# A nanobody against a bacterial carbonic anhydrase/acetyltransferase

The site on this bacterial carbonic anhydrase/acetyltransferase posed a mixed chemical problem. Methionine, leucine, valine and alanine lay beside neighbouring arginines, with acidic residues close by. Burying nonpolar surface is generally favourable, but taking water away from a charge is costly unless a partner compensates.

Target sequence: MENYYRVQIEPETRIAPNATVVGDVRLGKDVTVLFNATLRSEHGSRIVVGDRANVQENCCVHLNFGCTCTVGEGTIVGHGAILHGCTVGDNTLIGMGAIVMDDAVIGNNCMLAAGALIPRGMEVPDGMLAVGSPAKIRRPLTADEIEHIRVDAADYVMTGKELAENGIIYTGSNLPTDLMTIAIR

Starting nanobody (VHH): EVQLVESGGGLVQPGGSLRLSCAASGFTFSDFLMSWVRQAPGKGLEWIGEIDTSGTTNYNPSLKSLVTISRDNSKNTLYLQMNSLRAEDTATYYCTAEQIELYILAAYEEYWGQGTTVTVSS

Backbone model:
């Protein structure tokens, strides 16, 4: 029988009460998982979310057996994005409603425009902007665009702290053990 | 009604220089990242470079020594200076304008001109 109670979090991880986090899911320090986000791994698979990343409202992170889905440090997963069986690097912005398909590899310091569809196996090299459905690599990001991602990710860390301090979302230190949808036990 | 109109193309000898212009209207020019893209006959699009709203430029590394991009916000005009032109620089050259709303998680709009043709030939 598969053990779905394998979620690993840090004391500083922040999770909205109506998020769903099930399976082998590892959330780093200062990660913020916002309302109605779903992260669900399968048997033999794993989801890893690096420090300071955020998974915003209504996102879905899922994958097939035998895969690892990775979200790098300081990466922003915008509202309603879908990450399915892919690798996403550090300091990257996944625009709202973007879809990243199986085996796609998104590098560091990248930006996917809102609504972009990254086909199965597509590679977006470090520092690139991808747009459209199906997406095309459009151009390199500017230095200011790359820095903006870093600042915006830091802002989400601060927003997560404020929400937790106001009792709106949980931290890894105060997460109730009787929640049915956040499977840390 | 957004318009980008390129000009300055034509026939030029190998080793020559050429300056292209792109006149923009219908949007706040100073708020947009501007770029040049070219397409050689029968080939795909090739990004040349860009100039952002602060005047900072980035170039395709393979073209960096041959091109200079500038903008004049008072005239709503983007420029491309090309030097030491070769036959392989024959292409249609397009002006583009784009804006990314980073606070709306990469909401994106872009506009393209109709292009101007540069032919490098003896």

The structures and all effects on binding were computed by a predictive model, not measured. Residues are numbered sequentially along each chain, without an antibody scheme. Each variant was made from the template, the best design up to that point, and every replacement was in the binder.

## 1. Tyr108→Asn

Predicted affinity fell with Tyr108→Asn in CDR3, so the starting design remained the template. The tyrosine had rested against target Ala113 and Val131 and hydrogen-bonded to target Arg138. The variant could not be placed reliably, but a short, polar asparagine probably covered that nonpolar patch poorly.

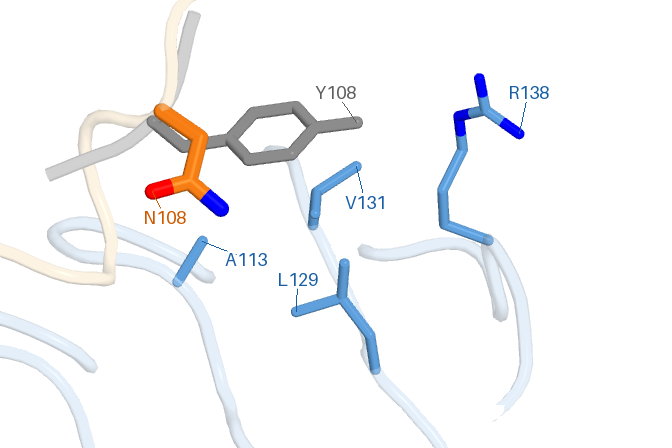
Tyr108→Asn laid onto the template's pose, with the old side chain gray, the new one orange, and target Ala113, Leu129, Val131 and Arg138 blue. Here and below, any dashes link polar atoms that lie close in one sampled model; some don't hold up in repeat predictions, and the text doesn't count them.

## 2. Glu98→Arg

The CDR3 variant Glu98→Arg underperformed in silico and was set aside. Glutamate had formed salt bridges with target Arg138 and Arg139, although it also lay near the negative target Glu145. No dependable binding mode emerged for the variant, plausibly because a positive side chain now faced the arginines.

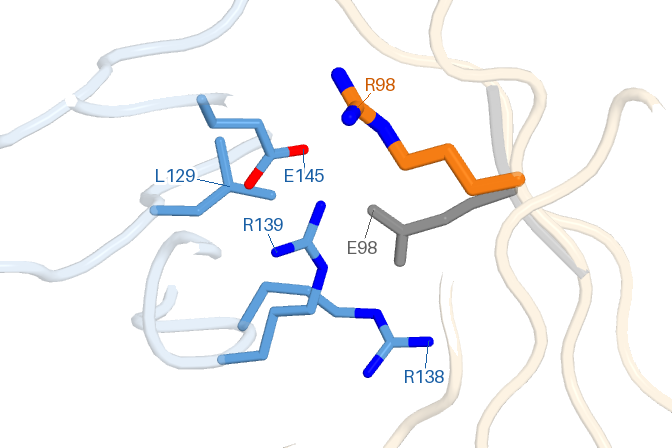
Glu98→Arg laid onto the template's pose, with target Leu129, Arg138, Arg139 and Glu145.

## 3. Ala106→Lys

Ala106→Lys in CDR3 left predicted affinity about level and was not kept. Alanine had nestled against target Met111 and Ala113, with a backbone hydrogen bond to target Ala114. Lysine found no lasting partner, and binder Ile100 and Leu105 also lost packing. The contacts did not explain why these losses cost so little.

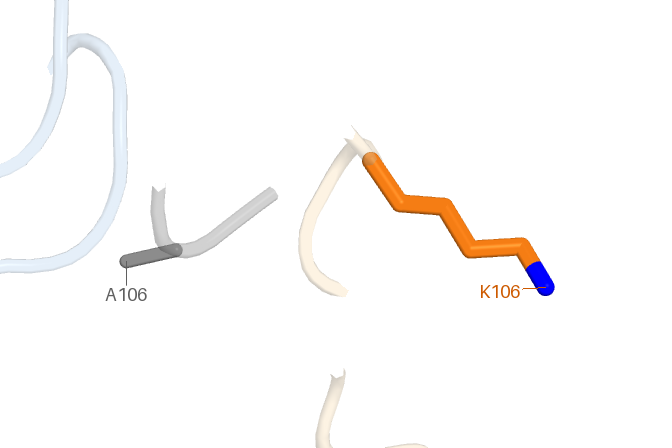
Ala106→Lys with the old binder laid onto the new pose, and no target residue near enough to draw.

## 4. Leu105→Gly

With Leu105→Gly in CDR3, predicted affinity rose, and the variant became the template. Leucine had touched target Gln56, Gly78, His79 and Met96, whereas glycine kept only the hydrogen bond between its backbone and that of Met96. Elsewhere, binder Trp47 lost contact with target Pro140, binder Ile104 with target Met96, and binder Asp52 no longer lay near the like-charged target Asp144.

Glycine tolerates backbone angles that other residues cannot, so the loop may have made its hydrogen bond with less strain. Reduced charge repulsion may also have helped.

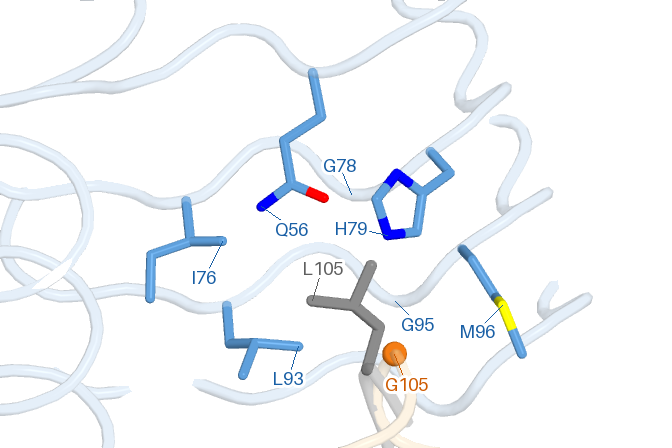
Leu105→Gly with target Gln56, Ile76, Gly78, His79, Leu93, Gly95 and Met96.

## 5. Tyr108→Ala

Tyr108→Ala underperformed the new template by a wide margin in silico and was dropped. The model gave no trustworthy placement for it. A methyl group presumably could not replace the ring's cover of target Ala113 and Val131, and it offered no hydrogen bond to target Arg138.

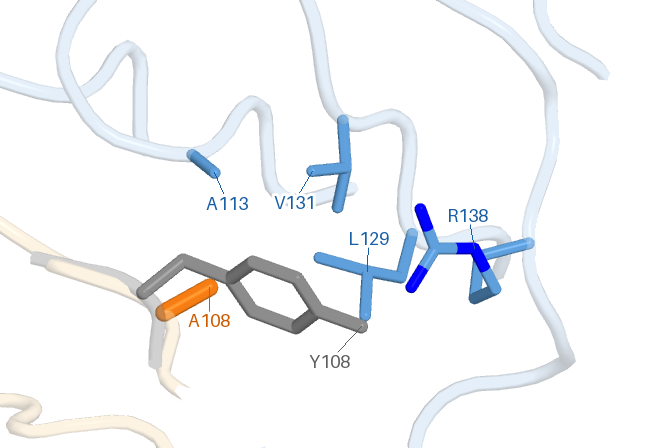
Tyr108→Ala with target Ala113, Leu129, Val131 and Arg138.

## 6. Asn58→Ser

In CDR2, Asn58→Ser made no clear difference to predicted affinity, and the template stood. Asparagine had only grazed target Pro140, and serine made no consistent contact. The position seemed too peripheral for this exchange to matter.

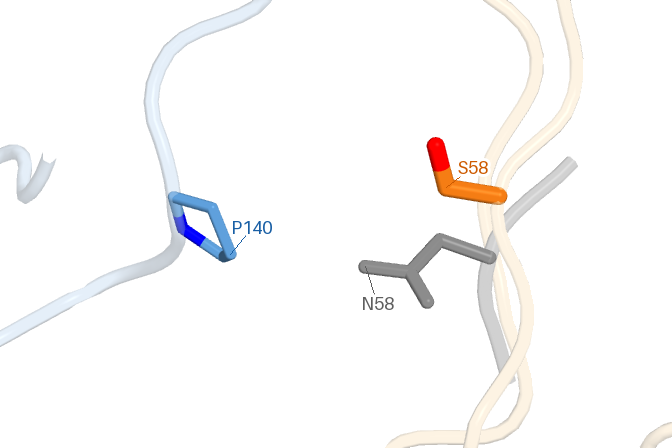
Asn58→Ser with target Pro140.

## 7. Glu98→Arg

On the Gly105 template, Glu98→Arg made predicted affinity fall steeply and was rejected. The replacement removed the carboxylate that paired with target Arg138 and Arg139, and the complex again could not be modelled with confidence. Losses in both backgrounds suggested that this position did not accept a positive charge.

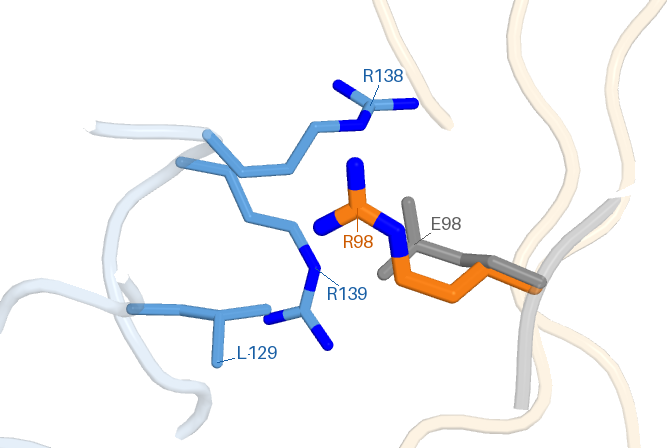
Glu98→Arg laid onto the template's pose, with target Leu129, Arg138 and Arg139.

## 8. Glu98→Asp

Glu98→Asp far outperformed the template in silico and was carried forward alongside Gly105. Like glutamate, aspartate formed salt bridges with target Arg138 and Arg139 and lay against the latter. Binder Trp47, in the framework, regained its contact with target Pro140.

Aspartate carries the same charge on a side chain one methylene shorter. It may have given up less freedom on pairing, or allowed a closer fit, although the small change in contacts hardly accounted for so large a gain.

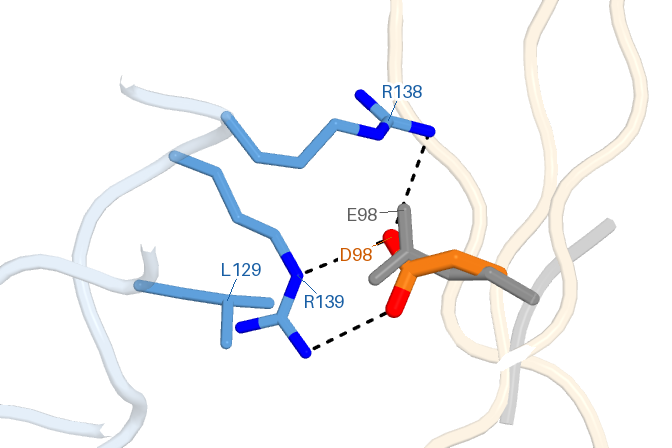
Glu98→Asp with target Leu129, Arg138 and Arg139.

## 9. Glu50→Asp

Predicted affinity held steady with Glu50→Asp in CDR2, which was not adopted. Glutamate had brushed target Arg139, Pro140 and Thr142, while aspartate brushed only Arg139 and Pro140. Binder Asp98 also lost its packing against target Arg139. Neither acid at position 50 appeared to contribute much.

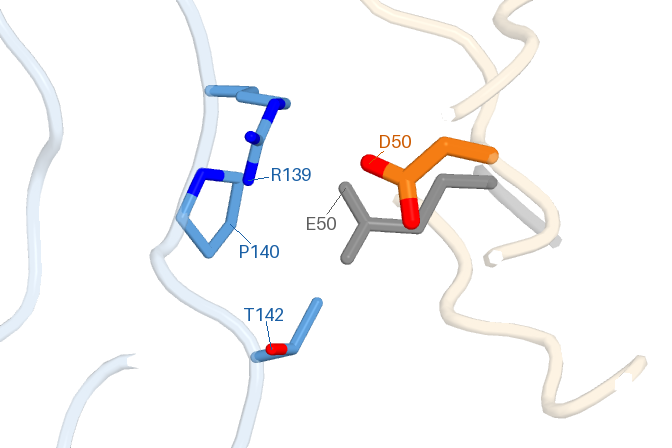
Glu50→Asp with target Arg139, Pro140 and Thr142.

## 10. Glu110→Asp

A large fall in predicted affinity followed Glu110→Asp in CDR3, so glutamate stayed. Its salt bridge with target Arg138 dwindled to a marginal contact in the variant. Binder Tyr108 gained contact with target Leu129, while binder Tyr103 left target His148. The shortening that helped at position 98 probably left this carboxylate out of reach of its partner.

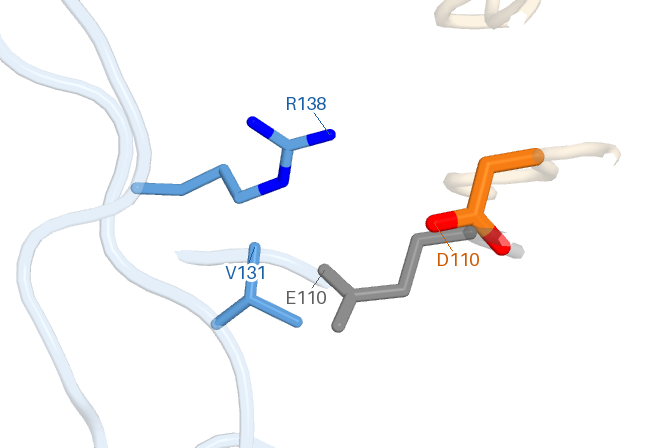
Glu110→Asp with target Val131 and Arg138.

## 11. Ile100→Tyr

The Ile100→Tyr variant, altered in CDR3, underperformed in silico and was discarded. Tyrosine kept isoleucine's contact with target Met111 and also reached target Glu145. Again binder Tyr108 met target Leu129 and binder Tyr103 parted from target His148. The contacts gave no clear cause, though a compact aliphatic group may have fitted better than a long ring with a polar tip.

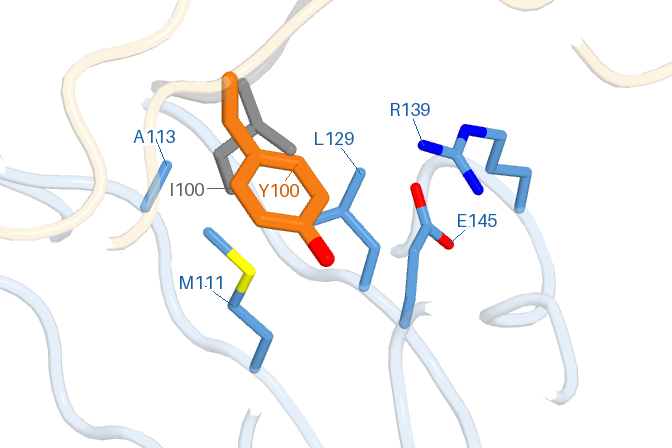
Ile100→Tyr with target Met111, Ala113, Leu129, Arg139 and Glu145.

## 12. Tyr103→Phe

Tyr103→Phe in CDR3 roughly matched the template in silico and did not displace it. Tyrosine had leaned on target His148, whereas phenylalanine only skimmed target Asp152, and binder Tyr108 gained packing against target Arg138. The contact between position 103 and the histidine therefore looked dispensable.

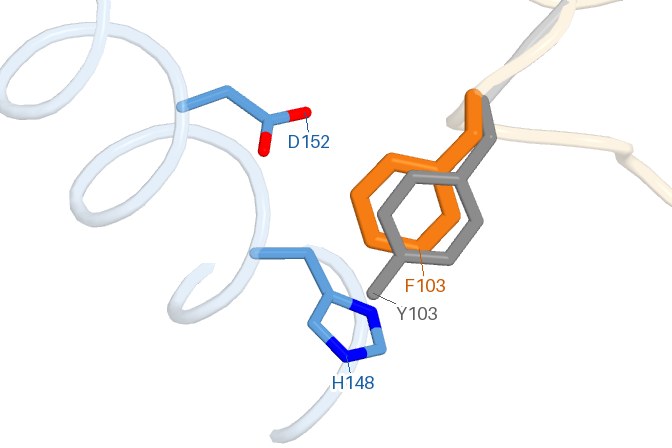
Tyr103→Phe with target His148 and Asp152.

## 13. Asp52→Phe

Predicted affinity fell sharply with Asp52→Phe in CDR2, and the template was retained. In this template the aspartate was again close to target Asp144, so removing its charge might have been expected to help. Instead the variant had no reliable placement. The contacts did not explain this, although the ring may have been too bulky.

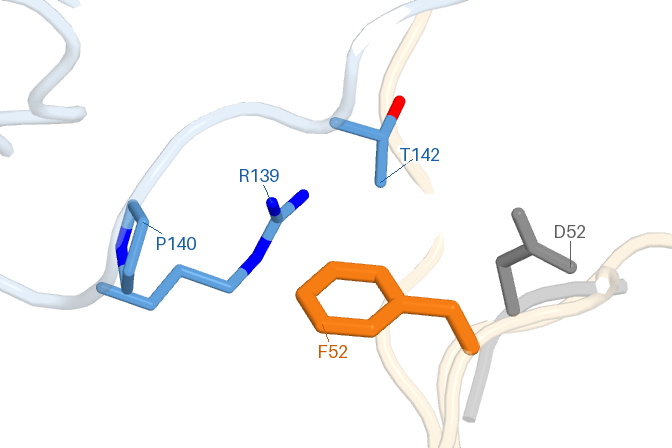
Asp52→Phe with target Arg139, Pro140 and Thr142.

## 14. Leu33→Ile

The CDR1 replacement Leu33→Ile underperformed in silico and was not kept. Both isomers lay against target Arg139, so no lost contact accounted for the result. Isoleucine branches nearer the backbone, which may have suited the arginine's aliphatic stem less well.

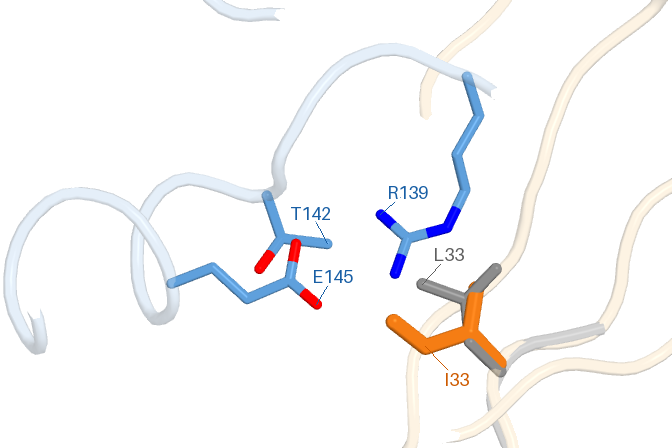
Leu33→Ile with target Arg139, Thr142 and Glu145.

## 15. Glu50→Tyr

Glu50→Tyr brought a rise in predicted affinity and joined Gly105 and Asp98 in the template. Where glutamate had scarcely reached target Arg139, Pro140 and Thr142, tyrosine settled against them and hydrogen-bonded to the backbone of target Leu141. Binder Tyr108 gained target Leu129, while binder Asp98 lost packing against target Arg139 and binder Tyr103 against target His148. The ring probably filled space that neither acid had used, with its hydroxyl supplying a polar anchor.

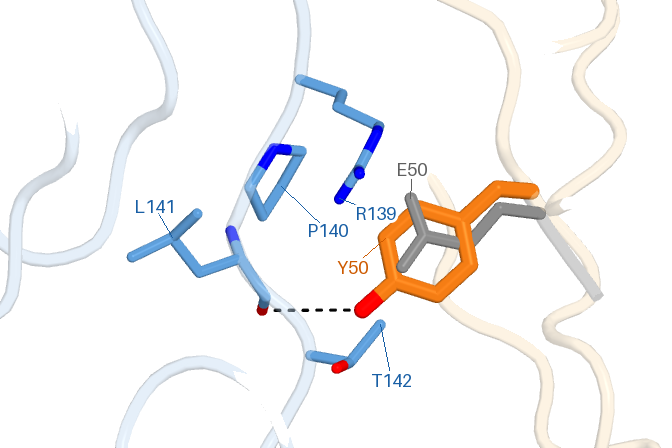
Glu50→Tyr with target Arg139, Pro140, Leu141 and Thr142.

## 16. Tyr108→Leu

With Tyr108→Leu, predicted affinity was essentially unchanged, and the template kept its tyrosine. Leucine still covered target Ala113 and Val131 but no longer reached target Leu129. Target Arg138 lost its hydrogen bonds to binder residue 108 and Thr96 and its salt bridge with binder Asp98, but gained packing from binder Glu110 and Trp112, which may have compensated. Together with asparagine and alanine, tried on earlier templates, this suggested that nonpolar bulk mattered more here than the hydroxyl.

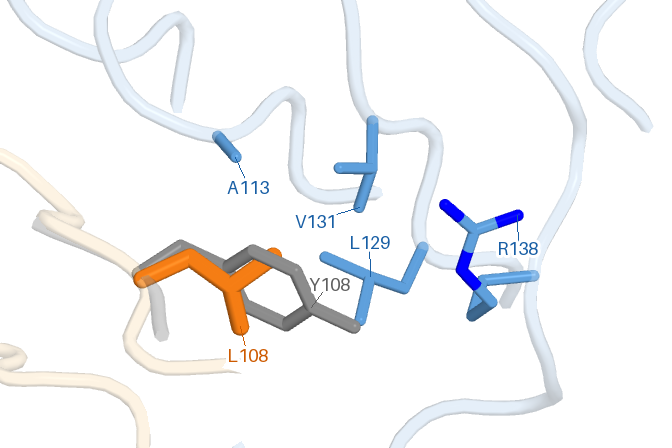
Tyr108→Leu with target Ala113, Leu129, Val131 and Arg138.

## What this target wants from a binder

The best design combined Glu50→Tyr, Glu98→Asp and Leu105→Gly. It far outperformed the starting nanobody in silico, and its interface was modelled with confidence.

Final nanobody: EVQLVESGGGLVQPGGSLRLSCAASGFTFSDFLMSWVRQAPGKGLEWIGYIDTSGTTNYNPSLKSLVTISRDNSKNTLYLQMNSLRAEDTATYYCTADQIELYIGAAYEEYWGQGTTVTVSS

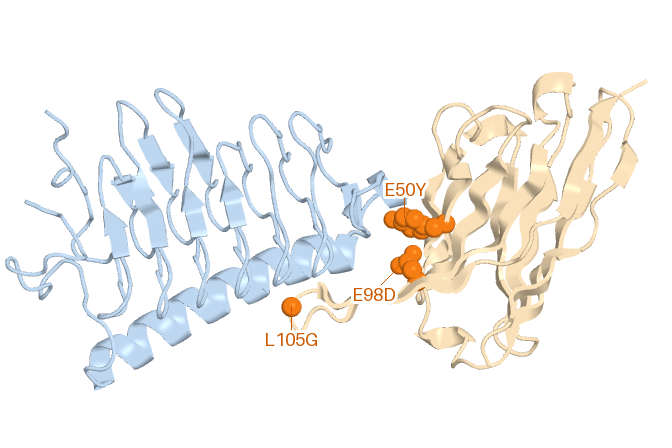
The whole final complex, with the target pale blue, the binder pale orange, and side chains that differ from the start as orange spheres.

The predictions favoured acids of matched length facing the target's arginines: binder Asp98 for Arg138 and Arg139, and the longer Glu110 for Arg138, which also hydrogen-bonded to binder Thr96. Binder Leu33, Trp47 and Tyr50 surrounded target Arg139, with tyrosine preferred to an acid at position 50.

Over the target's nonpolar patch of Met111, Ala113, Leu129 and Val131, they favoured isoleucine at binder position 100 and a large hydrophobic side chain, tyrosine or leucine, at 108. Binder Leu102 and Ala106 added packing. Binder Gly105 and Ala106 made backbone hydrogen bonds to target Met96 and Ala114, with glycine preferred to leucine at 105.

The replacements tried at binder positions 58, 103 and 106 made little difference. The predictions argued against arginine at 98, a small side chain at 108, a shortened acid at 110, phenylalanine at 52, tyrosine at 100 and isoleucine at 33.